Designing a minibinder against a Peptostreptococcus metallophosphoesterase

The binder covered a mostly helical patch on a metallophosphoesterase from Peptostreptococcus, where tyrosine and leucine side chains lay among charged residues and asparagine-bearing loops. The target sequence may represent only one domain of the protein. All complexes described here were modeled, and every binding outcome was predicted from them rather than measured.

Target sequence: MIYITGDIHGWEGIGTRLSYSKNKTREKLNENDLLIVLGDFGVVWNGNKADNYWLDWLNNKPFTTLFIDGNHENFNLLNQYPIAKFKGGKVHKIRDNVLHLMRGEIFEIEGKSFFCMGGAESIDKVYRKENISWWKEELPNYRELTNGLESLSECNNKVDYILTHCFIKDFENSIFNRAYDNYLLDYFNDIKINVKYDKWFFGHYHKDLEYDEKHVCVYKKIIRLD

Starting minibinder, 93 residues: SRRRRYAPGRPFTDEEMREAIPAHALAVSLRRKARNGEPIDPADVERVTRMLDDLNNEAFAHTARVVAEAGIEAGNLFMLSLLGEAIGRQARD

Predicted starting complex, target first:
């Protein structure tokens, strides 16, 4: 079974969401299950013993943890992990059981196709220090975005699911009465127009809500894909 | 200015990204239509040609490869010749 959740933000989200043994509303995940985190994973951040403890804790779970990147990742550390193949797409292999779904890749999981594009623009970057608490790599570059377009084209612009961290201007305007003006939101708007898909899941906005029947913002909920 | 000149080898600005990504998207669309036997609008071939004229060297070469792959299906022998040269230069670099 495939499960999806939103922003974890490191050990705190793991402790409250994944290690919580009182799962009155959640199934116990087993070796046949995949958990996909929709960015702001936050366990590849300091590169210290605390990070490694939680990466090893996830690695020792029976289920596989997959994540796309958000805007709160240490991209220097993330990009040092070896690239491997997983279900037809490229991943950074953080651990055997903890994989980063790389930007612009399509994964074939349980007979379903997943287009993945991490990244988002940080609103608070003016208060942070580059390469310490903020990285310009939070926004996808030209090669990553064009890799996405070419990957989608190889599937005739049709996938079952789209997984991103942020979404589009219209959504941001509808929720916050303002939106970023950047090339990534334009890119996602073009995908929304030109690609066929069943559902698009995204995180980033710290809300659990259905924007419409095809577009779902995820935060603390763990959603099971049938 | 009718065109912007981009410095080779530097990261793309946000404005450059907003120009280069749609150009590449159009090229990818033409390639998909050609592969699927779908009709190609000659206006789209002309439009991507104009967009390529405005791109920097890296984005031009990358996008031109995709357009060249569509050129035979589009029936545009001039475009195919020009883009085939661009692909040859890209492959050597």
């Amino acid at each position: 079974m495939i499960y999806i959740t939103g922003d974890i933000h490191g050990w705190e989200g793991i402790g409250t969401r994944l290690s919580y043994s009182k799962n009155k509303t959640r199934e116990k995940l087993n070796e046949n299950d995949l958990l996909i985190v929709l960015g702001d994973f936050g366990v590849v951040w300091n590169g210290n013993k605390a990070d490694n403890y939680w990466l090893d804790w996830l690695n020792n779970k029976p289920f596989t943890t997959l994540f796309i990147d958000g805007n709160h990742e240490n991209f220097n550390l993330l990009n040092q992990y070896p690239i491997a193949k997983f279900k037809g797409g490229k991943v950074h292999k953080i651990r055997d059981n903890v994989l980063h779904l790389m930007r612009g890749e399509i994964f074939e999981i349980e007979g379903k196709s997943f287009f993945c594009m991490g990244g988002a623009e940080s609103i608070d970057k003016v208060y942070r220090k580059e390469n310490i608490s903020w990285w310009k790599e939070e926004l996808p570059n030209y090669r990553e975005l064009t890799n996405g377009l070419e990957s989608l084209s190889e599937c005739n612009n049709k996938v079952d699911y789209i997984l991103t961290h942020c979404f589009i201007k219209d959504f941001e305007n509808s929720i916050f009465n303002r939106a970023y003006d950047n090339y990534l939101l334009d890119y996602f708007n073009d995908i929304k127009i030109n690609v066929k898909y069943d559902k698009w899941f995204f995180g980033h906005y710290h809300k659990d809500l259905e924007y419409d029947e095809k577009h779902v913002c995820v935060y603390k909920k763990i959603i099971r894909l049938d | 200015s009718r065109r912007r000149r981009y410095a080779p080898g530097r990261p793309f600005t946000d404005e450059e990204m907003r120009e280069a990504i749609p150009a590449h998207a159009l090229a990818v669309s033409l390639r998909r239509k050609a592969r699927n036997g779908e009709p190609i609008d000659p206006a789209d071939v002309e439009r991507v040609t104009r967009m390529l004229d405005d791109l920097n060297n890296e984005a031009f070469a990358h996008t031109a490869r995709v357009v060249a792959e569509a050129g035979i299906e589009a029936g545009n022998l001039f475009m195919l010749s020009l883009l085939g040269e661009a692909i040859g230069r890209q492959a050597r670099d």

At the start, the binder's first helix ran from target Asp181, Tyr183 and Asp186 at one end, past Tyr142 and Thr146, to Glu154 and Asn156 at the other. Its third helix also met target Tyr142, along with Arg143, Thr146 and Glu150. Each variant was made from the best design so far, called the current lead, and compared with it. All changes were in the binder.

1. R35G removed the side chain of Arg35 in the first helix, which had formed a salt bridge with target Glu154. By the model, the variant was less likely to bind, and the starting design remained the current lead. Gly35 made no lasting contact. Farther away, binder Ala59 stopped packing against target Tyr142, and binder His62 against Tyr142 and Arg143. The missing charge pair may have been responsible, although glycine also tends to destabilize a helix.

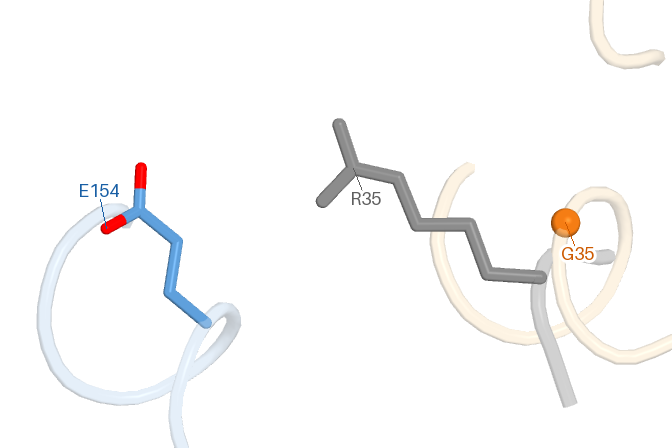
R35G beside target Glu154, with the old side chain in gray, the new one in orange and the target in blue, as in all the close-ups. Only one of the repeated predictions is pictured each time, with dashes for its possible hydrogen bonds; the text follows the consensus of the predictions, so the two can differ.

2. R65Y placed a tyrosine in the third helix, where Arg65 had made no steady contact with the target. The variant was expected to be a stronger binder and became the current lead. Tyr65 did not engage the target either, but other contacts shifted. Binder Met17 reached target Leu145, and the hydrogen bond to target Tyr142 passed from binder Thr63 to His62, while binder Arg18 stopped packing against target Asp181. Any benefit was presumably indirect, perhaps a small adjustment in how the helices sat.

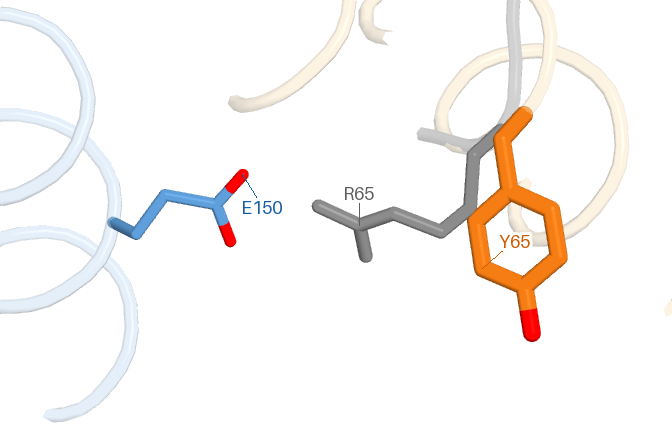
R65Y, shown with target Glu150.

3. R32S, A59Y and V66H were made together. In the first helix, Arg32 had lain against target Asn156 and Asn157 and hydrogen-bonded to the latter. In the third, Ala59 had packed against target Tyr142 and Val66 had grazed Glu150. The model rated this variant far less likely to bind, so it was dropped. Ser32 only brushed target Ser153, Tyr59 made scant contact with Tyr142, and binder Asn36 lost its hydrogen bond to Asn156. His66 gained a hydrogen bond to Glu150, while binder Arg31 switched its salt bridge from Glu150 to Glu154. Serine was probably too short to reach the asparagine loop, and tyrosine may have been too large for the alanine's place, but the effects could not be separated.

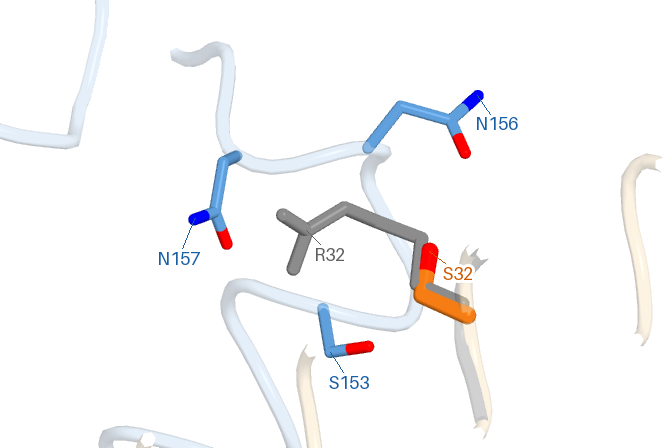
R32S, shown with target Ser153, Asn156 and Asn157.

4. M17F, R32L and A59V altered both helices. Met17, in the first, had nestled among target Asn141, Tyr142, Leu145 and Tyr183. Arg32 had held the asparagine loop, and Ala59 had rested on Tyr142. A much weaker binder was expected, and the current lead stood. The model could not place this variant on the target with confidence, so no new contacts could be read. Added bulk on two sides of Tyr142 and the loss of arginine's polar tip were both plausible causes.

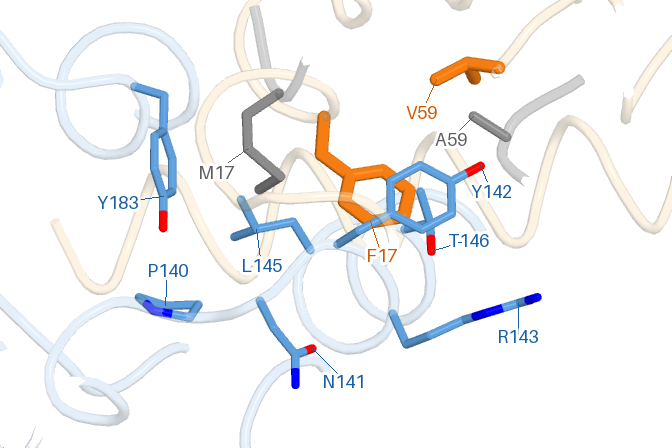
M17F and A59V, with the variant laid onto the earlier design's pose, near target Pro140, Asn141, Tyr142, Arg143, Leu145, Thr146 and Tyr183.

5. I21M exchanged a branched side chain in the first helix for a longer, unbranched one. Ile21 had sat against target Tyr142, Leu145 and Tyr187. The variant came out less likely to bind in the model and was set aside. Met21 kept all those partners and added Thr146, so the contacts alone did not explain the result. The more rigid isoleucine may have fitted this hydrophobic spot more snugly, with less flexibility to give up on binding.

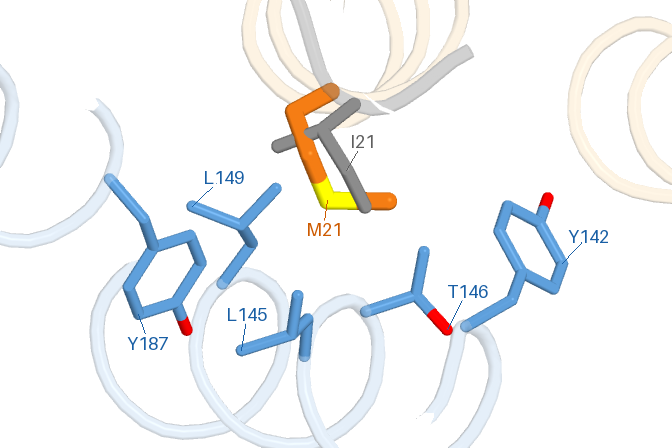
I21M among target Tyr142, Leu145, Thr146, Leu149 and Tyr187.

6. V28W, R32N and H62Y came as a set. Val28, in the first helix, had packed against target Glu150, and Arg32 against Asn156 and Asn157. His62, in the third, had touched target Tyr142, Arg143 and Thr146, with hydrogen bonds to the first two. This combination was expected to bind far more weakly and was not kept. Trp28 touched Glu150 and Ser153, and Asn32 bonded to the backbone of Ser153 instead of reaching the loop. Tyr62 only skimmed Tyr142 and Arg143, and binder Arg31 lost its salt bridge to Glu150. The larger rings may have disturbed the fit, though no single change could be blamed.

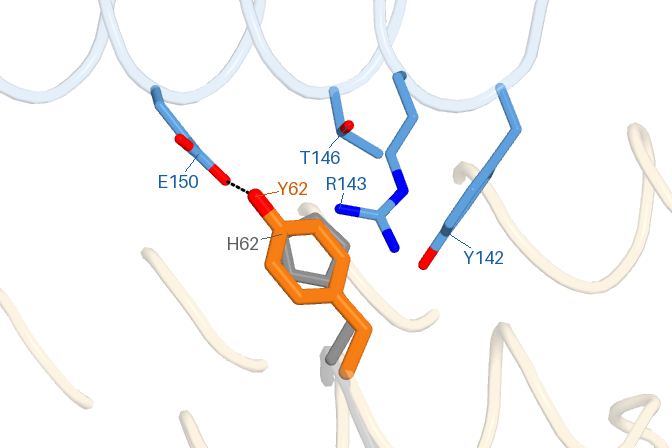
H62Y, shown with target Tyr142, Arg143, Thr146 and Glu150.

7. M17F was tested alone, replacing the methionine that lay among target Asn141, Tyr142, Leu145 and Tyr183. The model judged binding less likely, and Met17 was retained. Phe17 touched the same residues, and binder Ile21 picked up Tyr183. A flexible chain probably followed this uneven surface better than a flat ring did. The setback was smaller than in variant 4, which suggested that R32L, A59V or both had contributed there.

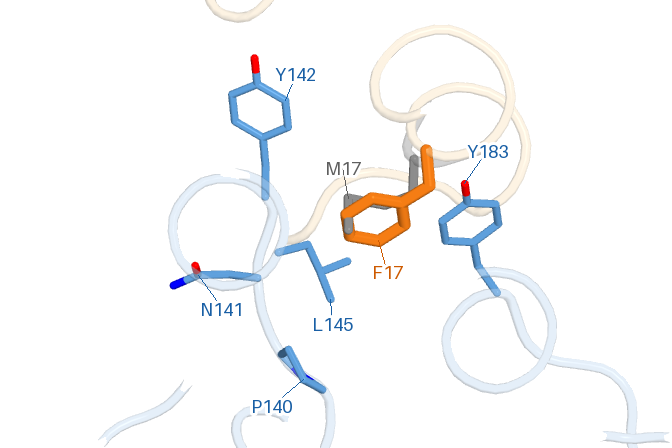
M17F among target Pro140, Asn141, Tyr142, Leu145 and Tyr183.

8. E58W put a large aromatic residue in the third helix, where Glu58 had formed a salt bridge with target Arg143. The expectation was a much weaker binder, and the current lead was unchanged. Trp58 found no stable partner on the target. Binder His62 lost its hydrogen bond to Arg143, Ala59 came off Tyr142, and Met17 came off Leu145. New hydrogen bonds from binder His24 to Tyr142 and from binder Arg35 to the Ser153 backbone did not compensate. The acid had probably helped position the third helix against Arg143, although tryptophan's bulk may also have mattered.

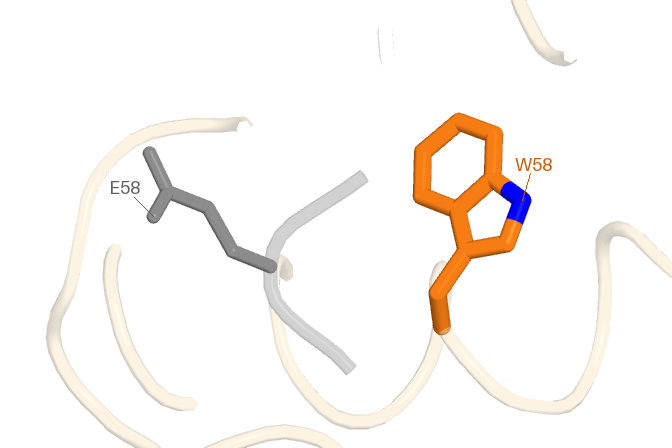
E58W, with the old binder laid onto the new pose and no target residue close enough to draw.

9. V28I, R32L and E58K replaced the valine on target Glu150, the arginine on Asn156 and Asn157, and the glutamate paired with Arg143. By the model, the variant was far less likely to bind, and it was discarded. Ile28 reached target Leu149 as well as Glu150, but Leu32 only grazed Ser153 and Lys58 had no steady contact. Binder Asn36 lost its hydrogen bond to Asn156, and binder Met17 and Ala25 lost their packing on Leu145 and Leu149, respectively, though new hydrogen bonds formed elsewhere. Leucine could not supply arginine's hydrogen bond, and lysine brought a positive charge near Arg143. Either could have hurt.

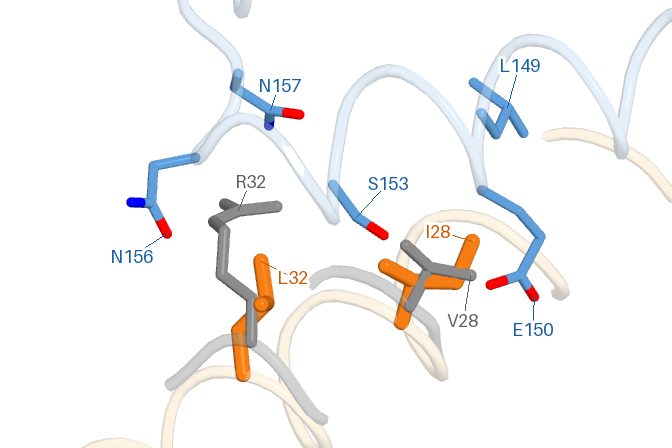
V28I and R32L, shown with target Leu149, Glu150, Ser153, Asn156 and Asn157.

10. F12L changed a residue in the loop before the first helix, where Phe12 had packed against target Tyr142. The variant was expected to be a weaker binder, so the phenylalanine stayed. Leu12 still touched Tyr142, but binder Met17 no longer reached Leu145. The broader aromatic ring likely covered the tyrosine better and may have supported the neighboring packing.

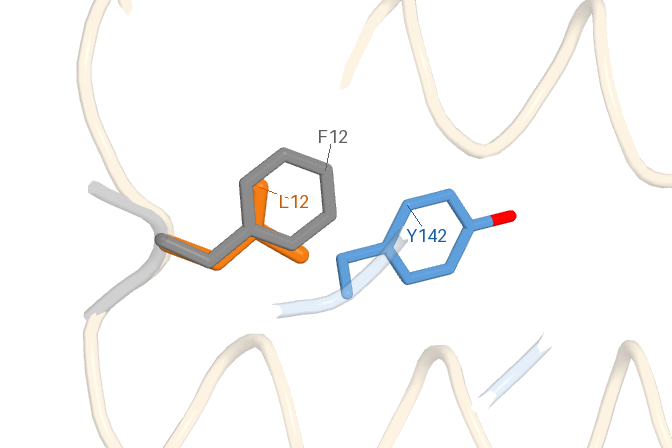
F12L beside target Tyr142.

11. D14E, H24F and N57D were introduced together. In the first helix, Asp14 had packed against target Tyr183, and His24 had touched Thr146 and hydrogen-bonded to Glu150. Asn57, in the third, had no lasting target contact. The model found the variant more likely to bind, and it became the current lead with all three changes. Glu14 still lay on Tyr183, and Asp57 stayed clear of the target. Phe24 gave up the hydrogen bond but spread across Thr146, Leu149 and Glu150. Covering the leucine with a nonpolar ring was a plausible source of the gain, although H24F was never tested alone.

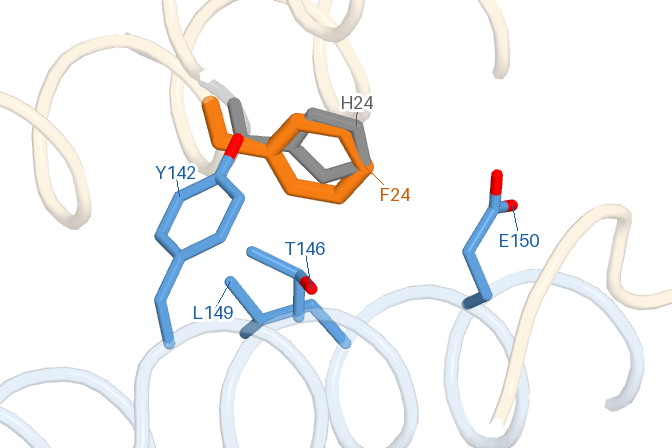
H24F, shown with target Tyr142, Thr146, Leu149 and Glu150.

12. R5Q removed a positive charge from the binder's N-terminal loop, at a position with no steady target contact. The variant was about as likely to bind as the current lead, by the model, and was not adopted. Gln5 also stayed off the target, consistent with this side chain contributing little to the interface.

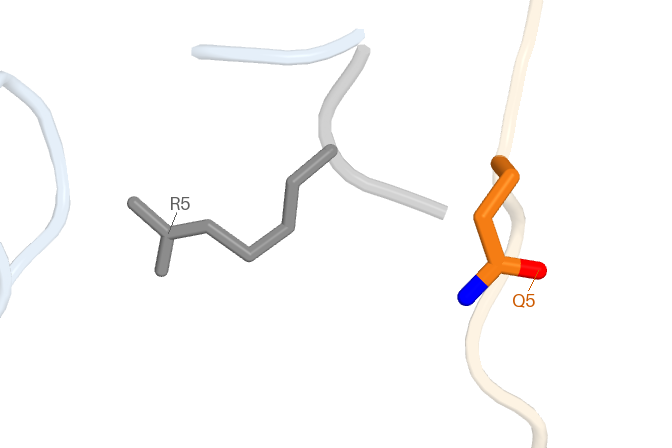
R5Q, with the old binder laid onto the new pose and no target residue near enough to draw.

13. P8S replaced a proline in the same loop that likewise had no persistent contact with the target. A stronger binder was expected, and this variant took over as the current lead. Ser8 made no steady contact either, leaving the gain unexplained by the interface. Releasing proline's backbone constraint may have let the loop settle differently.

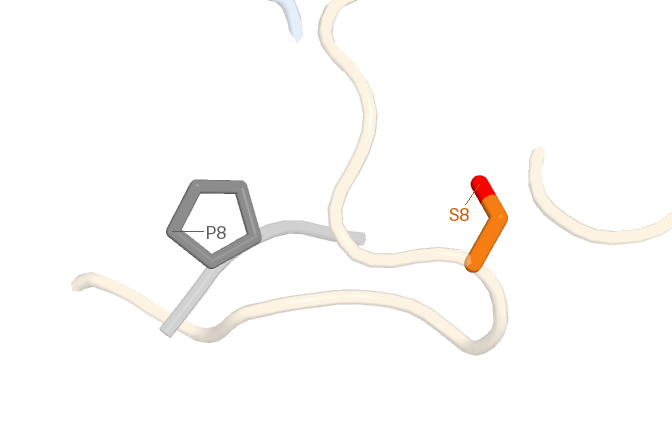
P8S, with the old binder laid onto the new pose and no target residue within drawing range.

14. H62F swapped one ring for another in the third helix. In the current lead, His62 had hydrogen-bonded to target Tyr142 and packed against Tyr142 and Thr146. The model made this variant far less likely to bind, and His62 was kept. No reliable pose emerged. Phenylalanine is somewhat larger and lacks histidine's ring nitrogens. Together with the poor contact made by Tyr62 in variant 6, this suggested that the site needed a compact ring with well-placed polar atoms.

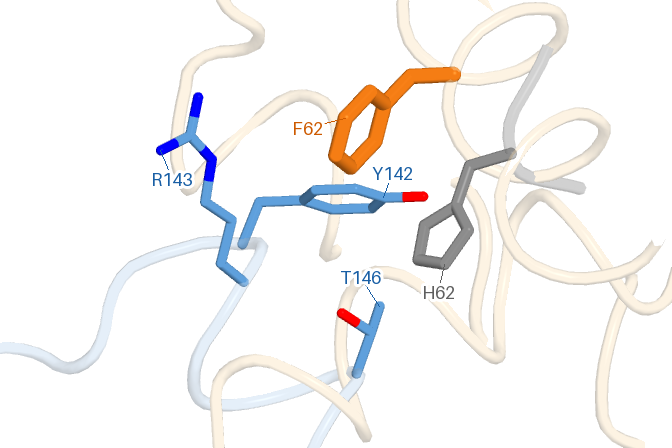
H62F, with the variant laid onto the earlier design's pose, near target Tyr142, Arg143 and Thr146.

15. R4E, R5Y and R31S replaced three arginines. Arg4 and Arg5, in the N-terminal loop, had no steady target partners, whereas Arg31, in the first helix, had formed a salt bridge with target Glu150. The variant was expected to bind more weakly and was not carried forward. None of the new residues held a contact. Binder Arg32 lost its hydrogen bond to Asn157, while binder Arg35 gained one to the Ser153 backbone. The lost salt bridge was the most direct explanation, but the loop changes could not be excluded.

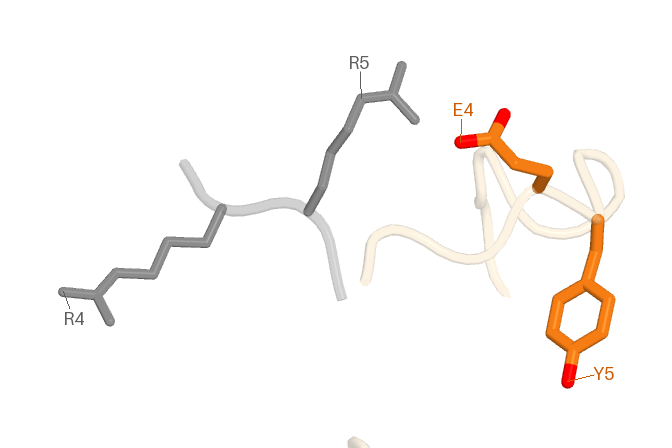
R4E and R5Y, with the old binder laid onto the new pose and no target residue close enough to appear.

16. S1G, E14D and H62K were combined. Ser1, at the N-terminus, had no steady contact, and Glu14 by now only brushed target Asp181, Asn182 and Tyr183. His62 had bonded to Tyr142 and packed against it and Thr146. Binding was less likely, by the model, and the current lead held. Gly1 stayed off the target, Asp14 packed against Tyr183, and binder Glu58 gained contact with Tyr142. Lys62 preserved the histidine's packing but not its hydrogen bond, and binder Arg32 lost its bond to Asn157. Flexible lysine may have fitted more easily than phenylalanine while still missing histidine's bonding geometry, though the accompanying changes left this uncertain.

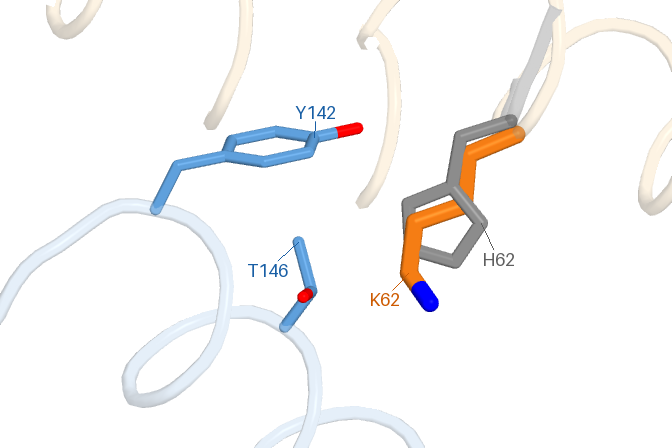
H62K beside target Tyr142 and Thr146.

The best design overall was variant 13, which carried P8S, D14E, H24F, N57D and R65Y. It was expected to be a much stronger binder than the starting design, and its interface was modeled with confidence.

Final sequence: SRRRRYASGRPFTEEEMREAIPAFALAVSLRRKARNGEPIDPADVERVTRMLDDLNDEAFAHTAYVVAEAGIEAGNLFMLSLLGEAIGRQARD

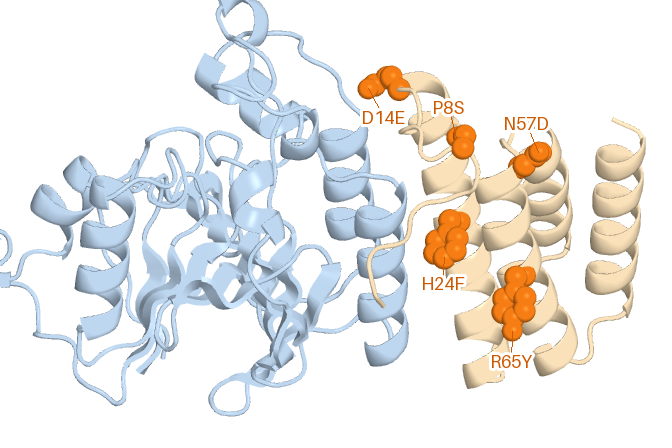
The whole final complex, with the target in pale blue, the binder in pale orange and the side chains that differ from the start as orange spheres.

The predictions favored a binder that closely surrounded target Tyr142. This took an aromatic ring at binder position 12, flexible methionine at 17, branched isoleucine at 21, small alanines at 20 and 59, and a hydrogen-bonding histidine at 62. Met17 and Ile21 extended the packing to target Tyr183, Leu145 and Tyr187. Phenylalanine at 24 appeared to suit the surface around target Leu149, though that evidence, like the case for Ala59, came from combined changes.

Around this center, the favored designs kept long, charged or polar side chains. Binder Arg18 paired with target Asp181 and Asp186, Arg31 paired with Glu150, and Arg32 and Asn36 bonded to Asn157 and Asn156. The model also preferred keeping binder Glu58 and Arg35, although their earlier salt bridges were not evident in the final complex. Serine at 8 and tyrosine at 65 helped without steady target contacts. The predictions weighed against larger or nonpolar rings at 62, a rigid ring at 17, removal of the acid at 58 and, less certainly, added bulk at 59 or shorter side chains at 31 and 32.